# Side-chain swaps in an antibody Fv against a RelE family toxin

The target was the RelE family toxin component of a Campylobacterales toxin-antitoxin system: MSYEVNVVDEFKKDVKKLFKKYKSIKGDILELIEVLEEDYSVGIHLGNDLYKIRVKNSDVGGKSGGYRVIYYTKLSNNSVYLLTIYSKTQKENIDVKILQPIIDKLNKVVDGEG

The starting Fv, numbered sequentially along each chain, was: VH: QVQLVQSGAEVKKPGSSVKVSCKASGGSISTNPISWVRQAPGQGLEWMGGIIPLFDEINYAQKFQGRVTITADESTSTAYMELSSLRSEDTAVYYCARLRVTRDFNIRMRVWGQGTMVTVSS VL: QSVLTQPPSVSGAPGQRVTISCTGGNSNIGAGNDVHWYQQLPGAAPKLLIYGNDKRPSGVPDRFSGSQSGTSASLAITGLQADDEADYYCQSNEGGKLILFFGGGTQLTVL

Computed backbone of the complex, before any changes:
């Protein structure tokens, strides 16, 4: 089964900020998307249909220099939504509660649109 | 796996335009980098341009700049290539292809559509 | 004229080895950009055969191999079979850009 991978506006904004520093981020993200289209469950399950996955940052060496991506799964429509991306060197952890407004907005659009 | 299904063959008159569609089945167009490649009868492959909808990024081969427009409609998971001011030498099979862009920014066509024959004749 | 130059044709007998060259320049192959190879059987869409200079996708037999040196790349086919009769294209991109180009193609004939 293949999954439809989508992005939210907040994710696009995060990418634009990171691109100022990490010029190879577009390739790293496209590689992630291909992985998630095949298997949404490769990340660490955080509960509430949220996952976290470590993505190699091609512009830095070492394992601690990668990106972190939080994504949301909506299995009712076979979809994955990339919510946010950040560099490990910028943040140690993210409080997933700050993503709830994004998830709420996403569910209103998906559910209301039918 | 993502599959690419193209619109059917078209016959066009010189001076007109053609718009070929490329639907990504089994995946989203918004996250698919798509290229368009054409092949005139008995000739080689010719890159026309590409789009990465996620990044709002579009590039065209210089030969086609000004005549080709590549777009994507995220609501229907479909990319489009429109070629205007058609001439007889535009008679070709037009392919869409899904790109893979590596971390080192090396780019290949991983998956190809079945092709769309466009015939331009008076 | 193609940015990448290939011989227009090559031929070989069944079981033999053939090579197909792809010559570029400093702004593409010589800049370290990878070369990819496509096989196009008669009447079919192209199919990815070799990527990243020397890597085979799943399902491509190991008698197909690729290499790169300087501003040139090569596709080698060993144990030549009748079903290898096709057109072969190399492809690369301009350094760091979404600008792609193909070689002119090579028609392989199996005698």
């Amino acid at each position: 089964m293949s999954y439809e991978v989508n992005v939210v506006d907040e994710f696009k904004k995060d990418v634009k900020k990171l691109f100022k520093k990490y010029k190879s981020i577009k390739g790293d993200i496209l590689e992630l998307i291909e992985v998630l289209e095949e298997d949404y469950s490769v990340g660490i399950h955080l509960g509430n249909d949220l996952y976290k996955i470590r993505v190699k940052n091609s512009d830095v060496g070492g394992k601690s220099g990668g990106y972190r991506v939080i994504y949301y799964t909506k299995l009712s429509n076979n979809s994955v939504y990339l919510l946010t991306i950040y560099s490990k060197t910028q943040k140690e952890n993210i409080d997933v509660k700050i993503l709830q407004p994004i998830i709420d907005k996403l569910n209103k659009v998906v559910d209301g649109e039918g | 796996q993502v599959q690419l299904v193209q619109s059917g063959a078209e016959v066009k008159k010189p001076g007109s335009s053609v718009k070929v569609s490329c639907k990504a089945s089994g995946g989203s167009i918004s996250t698919n980098p798509i290229s368009w490649v054409r092949q005139a009868p008995g000739q080689g492959l010719e890159w026309m341009g590409g789009i990465i909808p996620l990044f709002d990024e579009i590039n065209y081969a210089q030969k086609f700049q000004g005549r080709v427009t590549i777009t994507a409609d995220e609501s229907t998971s479909t990319a489009y290539m429109e070629l205007s001011s058609l001439r007889s030498e535009d008679t070709a099979v037009y392919y869409c292809a899904r790109l893979r862009v590596t971390r080192d920014f090396n780019i290949r066509m991983r998956v190809w559509g079945q092709g769309t024959m466009v015939t331009v004749s008076s | 004229q193609s940015v990448l130059t290939q011989p227009p044709s090559v031929s070989g007998a069944p079981g033999q080895r053939v090579t197909i060259s792809c010559t570029g320049g400093n702004s593409n192959i010589g800049a370290g950009n990878d070369v990819h190879w496509y096989q196009q059987l008669p009447g079919a869409a192209p199919k990815l055969l070799i990527y990243g200079n020397d890597k085979r996708p799943s399902g491509v037999p190991d008698r197909f191999s690729g290499s790169q040196s300087g501003t040139s790349a090569s596709l080698a086919i060993t144990g030549l079979q009748a079903d290898d009769e096709a057109d072969y294209y190399c492809q690369s991109n301009e350094g760091g850009k979404l600008i792609l180009f193909f070689g002119g193609g090579t028609q392989l004939t199996v005698l």

All structures and binding effects described here were computed, and none was measured.

## VH F55D

VH F55, in CDR-H2, lay against target V15, K26, I29 and L30. The F55D variant's affinity was estimated to be far lower than that of the starting design. No reliable pose emerged, probably because a short, charged side chain had replaced the ring covering this largely hydrophobic patch.

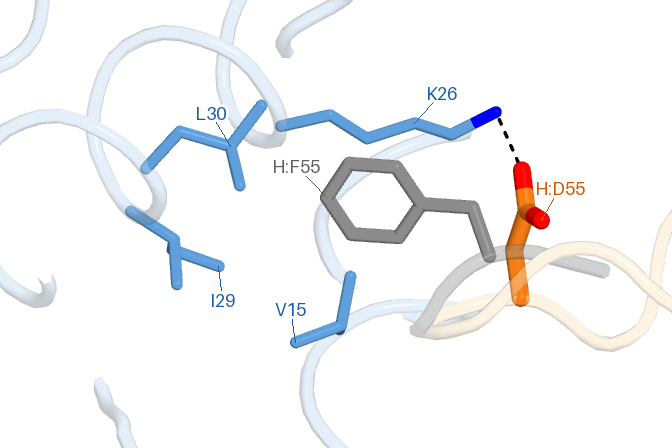
VH F55D beside target V15, K26, I29 and L30, with the old side chain gray, the new one orange and target residues blue. Here and below, any dashes link polar atoms that lie close in one sampled model; the text follows the consensus of the predictions, so the two can differ.

## VH S28I+R103Y

VH S28, in CDR-H1, touched target E4. VH R103, in CDR-H3, formed a salt bridge with target E31 and a hydrogen bond to S58, though it lay near the like charge of K56. For the binder carrying both swaps, association was predicted to be disfavored relative to the working design. VH I28 only grazed target N6, V7 and L106, while VH Y103 rested on target L30 and E31. Losing the salt bridge may have mattered, but neither swap was tested alone.

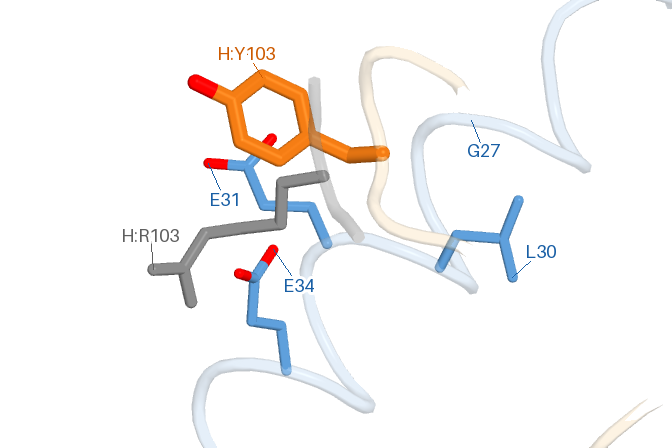
VH R103Y near target G27, L30, E31 and E34, with the old binder superimposed on the new pose.

## VH F55V

This swap put valine in place of the ring that spanned target V15, K26, I29 and L30. Bearing it, the binder was modelled to bind less strongly. VH V55 retained only target K26, although VH L54 now reached target I29 and VH F105 reached target K26. Hydrophobicity without the ring's bulk seemed insufficient.

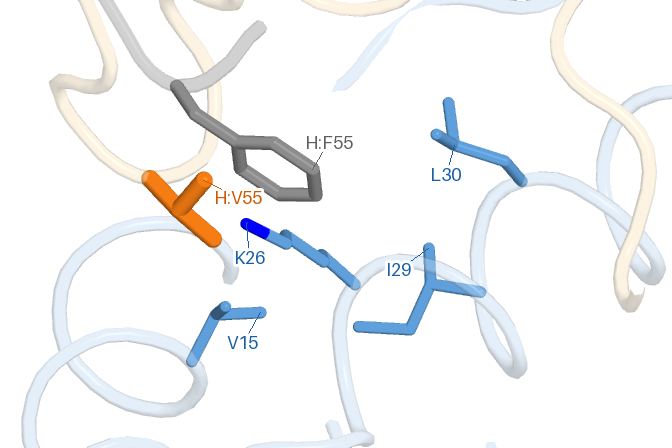
VH F55V with target V15, K26, I29 and L30.

## VH G26Y

VH G26, in CDR-H1, had no stable contact with the target. With tyrosine there, predicted binding was comparable to that of the working design, which was retained. The ring found no lasting partner either, suggesting that this position lay outside the interface.

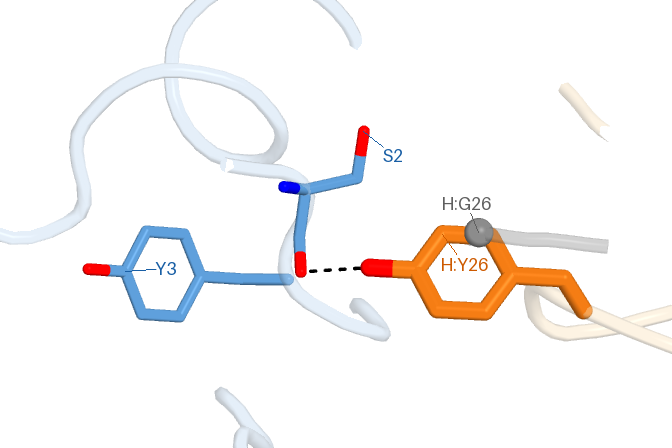
VH G26Y with target S2 and Y3.

## VH L54D

VH L54, in CDR-H2, sat against target V7 and K12. The computed outcome of L54D for target engagement was a large loss. The complex could not be modelled with confidence. Despite the nearby lysine, the site apparently needed a nonpolar side chain more than a complementary charge.

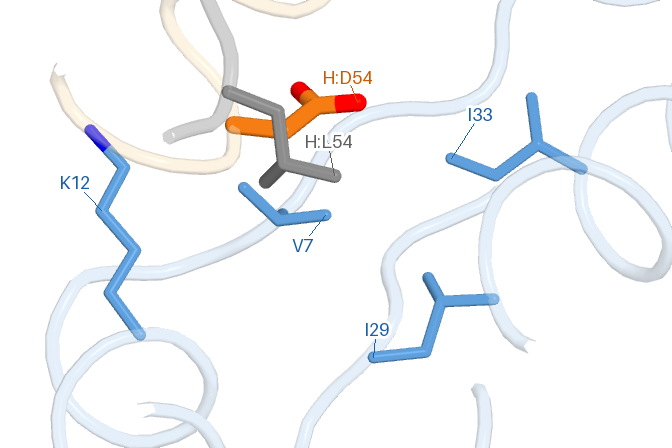
VH L54D with target V7, K12, I29 and I33.

## VH S28G+E57D

VH S28 touched target E4, and VH E57, in CDR-H2, formed a salt bridge with target K26. This variant's affinity was estimated to be close to that of the working design, and it was not adopted. VH G28 brushed target E4 and N6, while VH D57 kept the bridge, so the shorter acid appeared adequate.

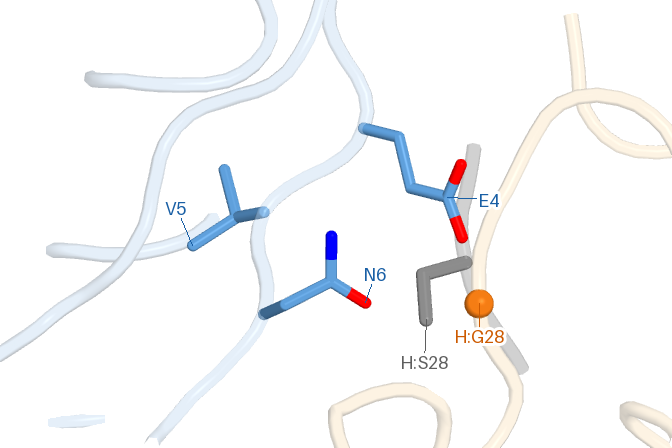
VH S28G with target E4, V5 and N6.

## VH G26L+F55G

VH G26 had no persistent partner, whereas VH F55 covered the patch around target I29 and L30. For the binder carrying both swaps, computed association was strongly disfavored. No dependable pose was found. Removal of the ring was the likelier cause, given the earlier results at both positions, though neither swap was isolated.

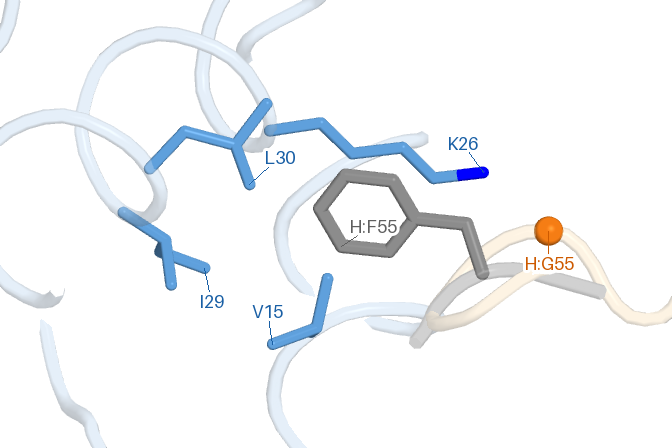
VH F55G with target V15, K26, I29 and L30.

## VH R110M

VH R110, in CDR-H3, made no lasting target contact. Bearing methionine instead, the binder was predicted to bind with about unchanged strength, and the working design stood. VH M110 also stayed clear of the target, which probably explained the tolerance.

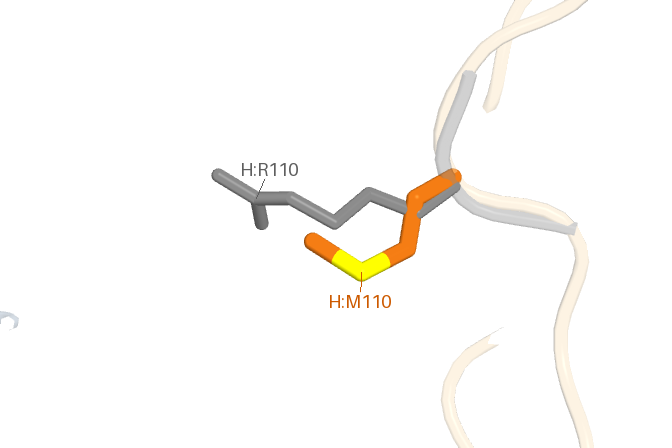
VH R110M, with the old binder superimposed on the new pose and no target residue near enough to draw.

## VH L54V+L99R

VH L54 touched target V7 and K12, while VH L99, in CDR-H3, had no regular partner. With both swaps made, binding was expected to be poorer. VH V54 kept target V7 but lost K12, and VH R99 gained nothing. Valine's shorter reach was a plausible cause, although arginine might have disturbed CDR-H3.

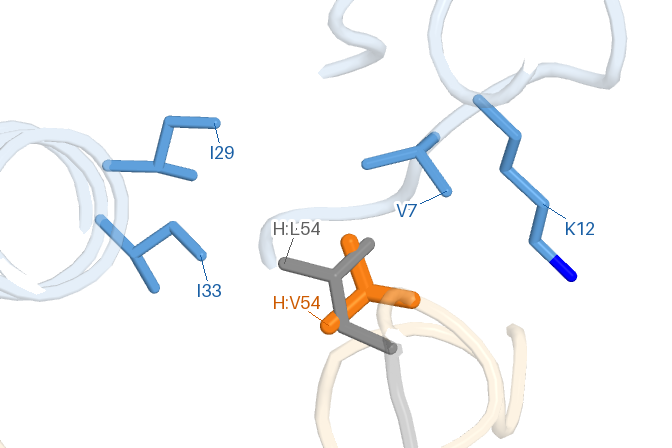
VH L54V with target V7, K12, I29 and I33.

## VH F55H+E57D

VH F55 and E57 both met target K26, and the ring also covered target V15, I29 and L30. The predicted outcome of swapping both was a large loss. The pose was too uncertain to assign contacts. Since VH E57D had been tolerated in another pair, suspicion fell on histidine, which is aromatic but smaller and more polar than phenylalanine.

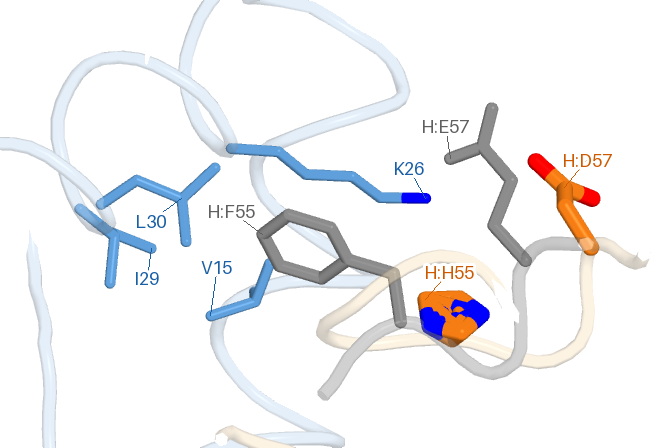
VH F55H+E57D with target V15, K26, I29 and L30.

## VH V101T

VH V101, in CDR-H3, rested on target L30. The V101T variant's affinity was estimated to be near that of the working design, which remained in place. Threonine kept the contact, presumably because it closely matches valine in shape.

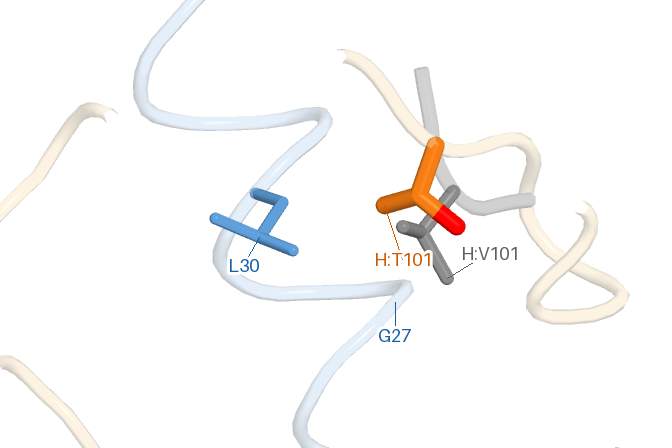
VH V101T with target G27 and L30.

## VH P53L+F105Y

Neither VH P53, in CDR-H2, nor VH F105, in CDR-H3, touched the target consistently. For the binder carrying both swaps, association was predicted to be favored, and it became the working design. VH L53 lightly touched target K12, and VH Y105 lay against target K26. Either contact, or a looser loop after removal of proline, could have contributed.

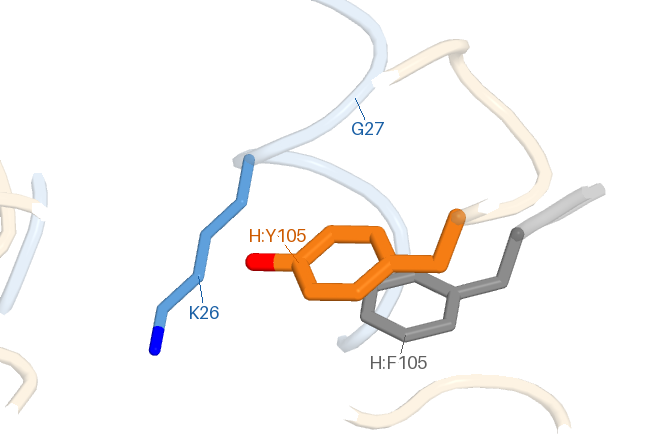
VH F105Y with target K26 and G27.

## VH T31V+R110M

VH T31, in CDR-H1, hydrogen-bonded to the backbone of target V5 and touched N6 and I33, while VH R110 had no steady partner. Bearing both swaps, the binder was modelled to bind more strongly than the working design, which it replaced. VH V31 gave up the hydrogen bond but kept the other contacts, and VH M110 still made none. Elsewhere, VH R98 gained a salt bridge with target E4, and VH Y105 reached target L30. Valine may have suited the nonpolar I33 better; R110M alone had been neutral, although in an earlier background.

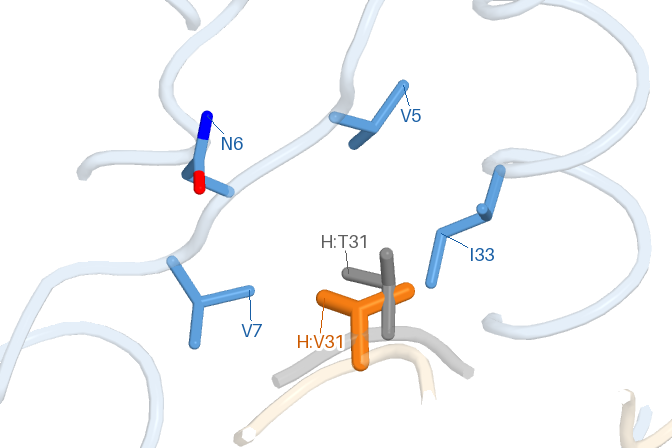
VH T31V with target V5, N6, V7 and I33.

## VH V101L

This swap lengthened the side chain resting on target L30. With it made, predicted binding was better, and the swap was kept. VH L101 still touched L30, while VH R100 gained a salt bridge with target E4 and contact with E37, and VH R108 met target E34. As the valine-sized threonine had changed little, leucine's extra reach may have reseated CDR-H3 against these acids.

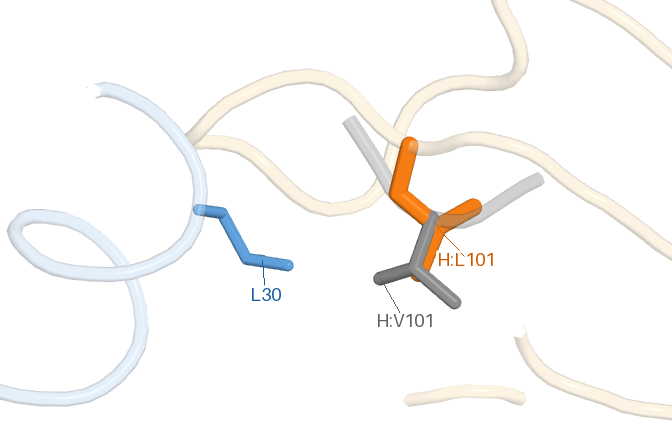
VH V101L with target L30.

## The resulting design

The best design carried VH T31V+P53L+V101L+F105Y+R110M, with VL unchanged. It had a confidently modelled interface and was predicted to bind far better than the starting Fv.

Its sequence was: VH: QVQLVQSGAEVKKPGSSVKVSCKASGGSISVNPISWVRQAPGQGLEWMGGIILLFDEINYAQKFQGRVTITADESTSTAYMELSSLRSEDTAVYYCARLRLTRDYNIRMMVWGQGTMVTVSS VL: QSVLTQPPSVSGAPGQRVTISCTGGNSNIGAGNDVHWYQQLPGAAPKLLIYGNDKRPSGVPDRFSGSQSGTSASLAITGLQADDEADYYCQSNEGGKLILFFGGGTQLTVL

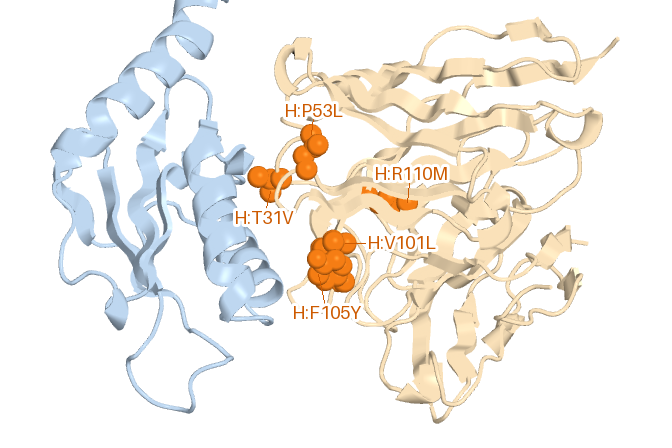
The final complex, with the target pale blue, the binder pale orange and side chains that differ from the start as orange spheres.

## What the predictions favored

The predictions favored a hydrophobic center, with phenylalanine at VH 55 covering target V15, K26, I29 and L30, and leucine at VH 54 against target V7 and F11. Leucine at VH 101 was preferred over valine on target L30. Valine at VH 31, against target I33, and tyrosine at VH 105, against target K26 and L30, also fitted, though each arrived with another swap.

Complementary charges surrounded this center. VH R98, R100, R103 and R108 together paired with target E4, D28, E31, E34 and E37, while VH D56, E57 and framework E74 paired with target K16, K26 and K12, respectively. Most of these pairs were not tested by swaps.

The predictions argued most clearly against aspartate at VH 54 or 55, and every variant with a smaller side chain at either position fared worse. Replacing VH R103 looked risky on weaker evidence, and single swaps at VH 26 and 110, which lacked target contacts, offered no computed gain.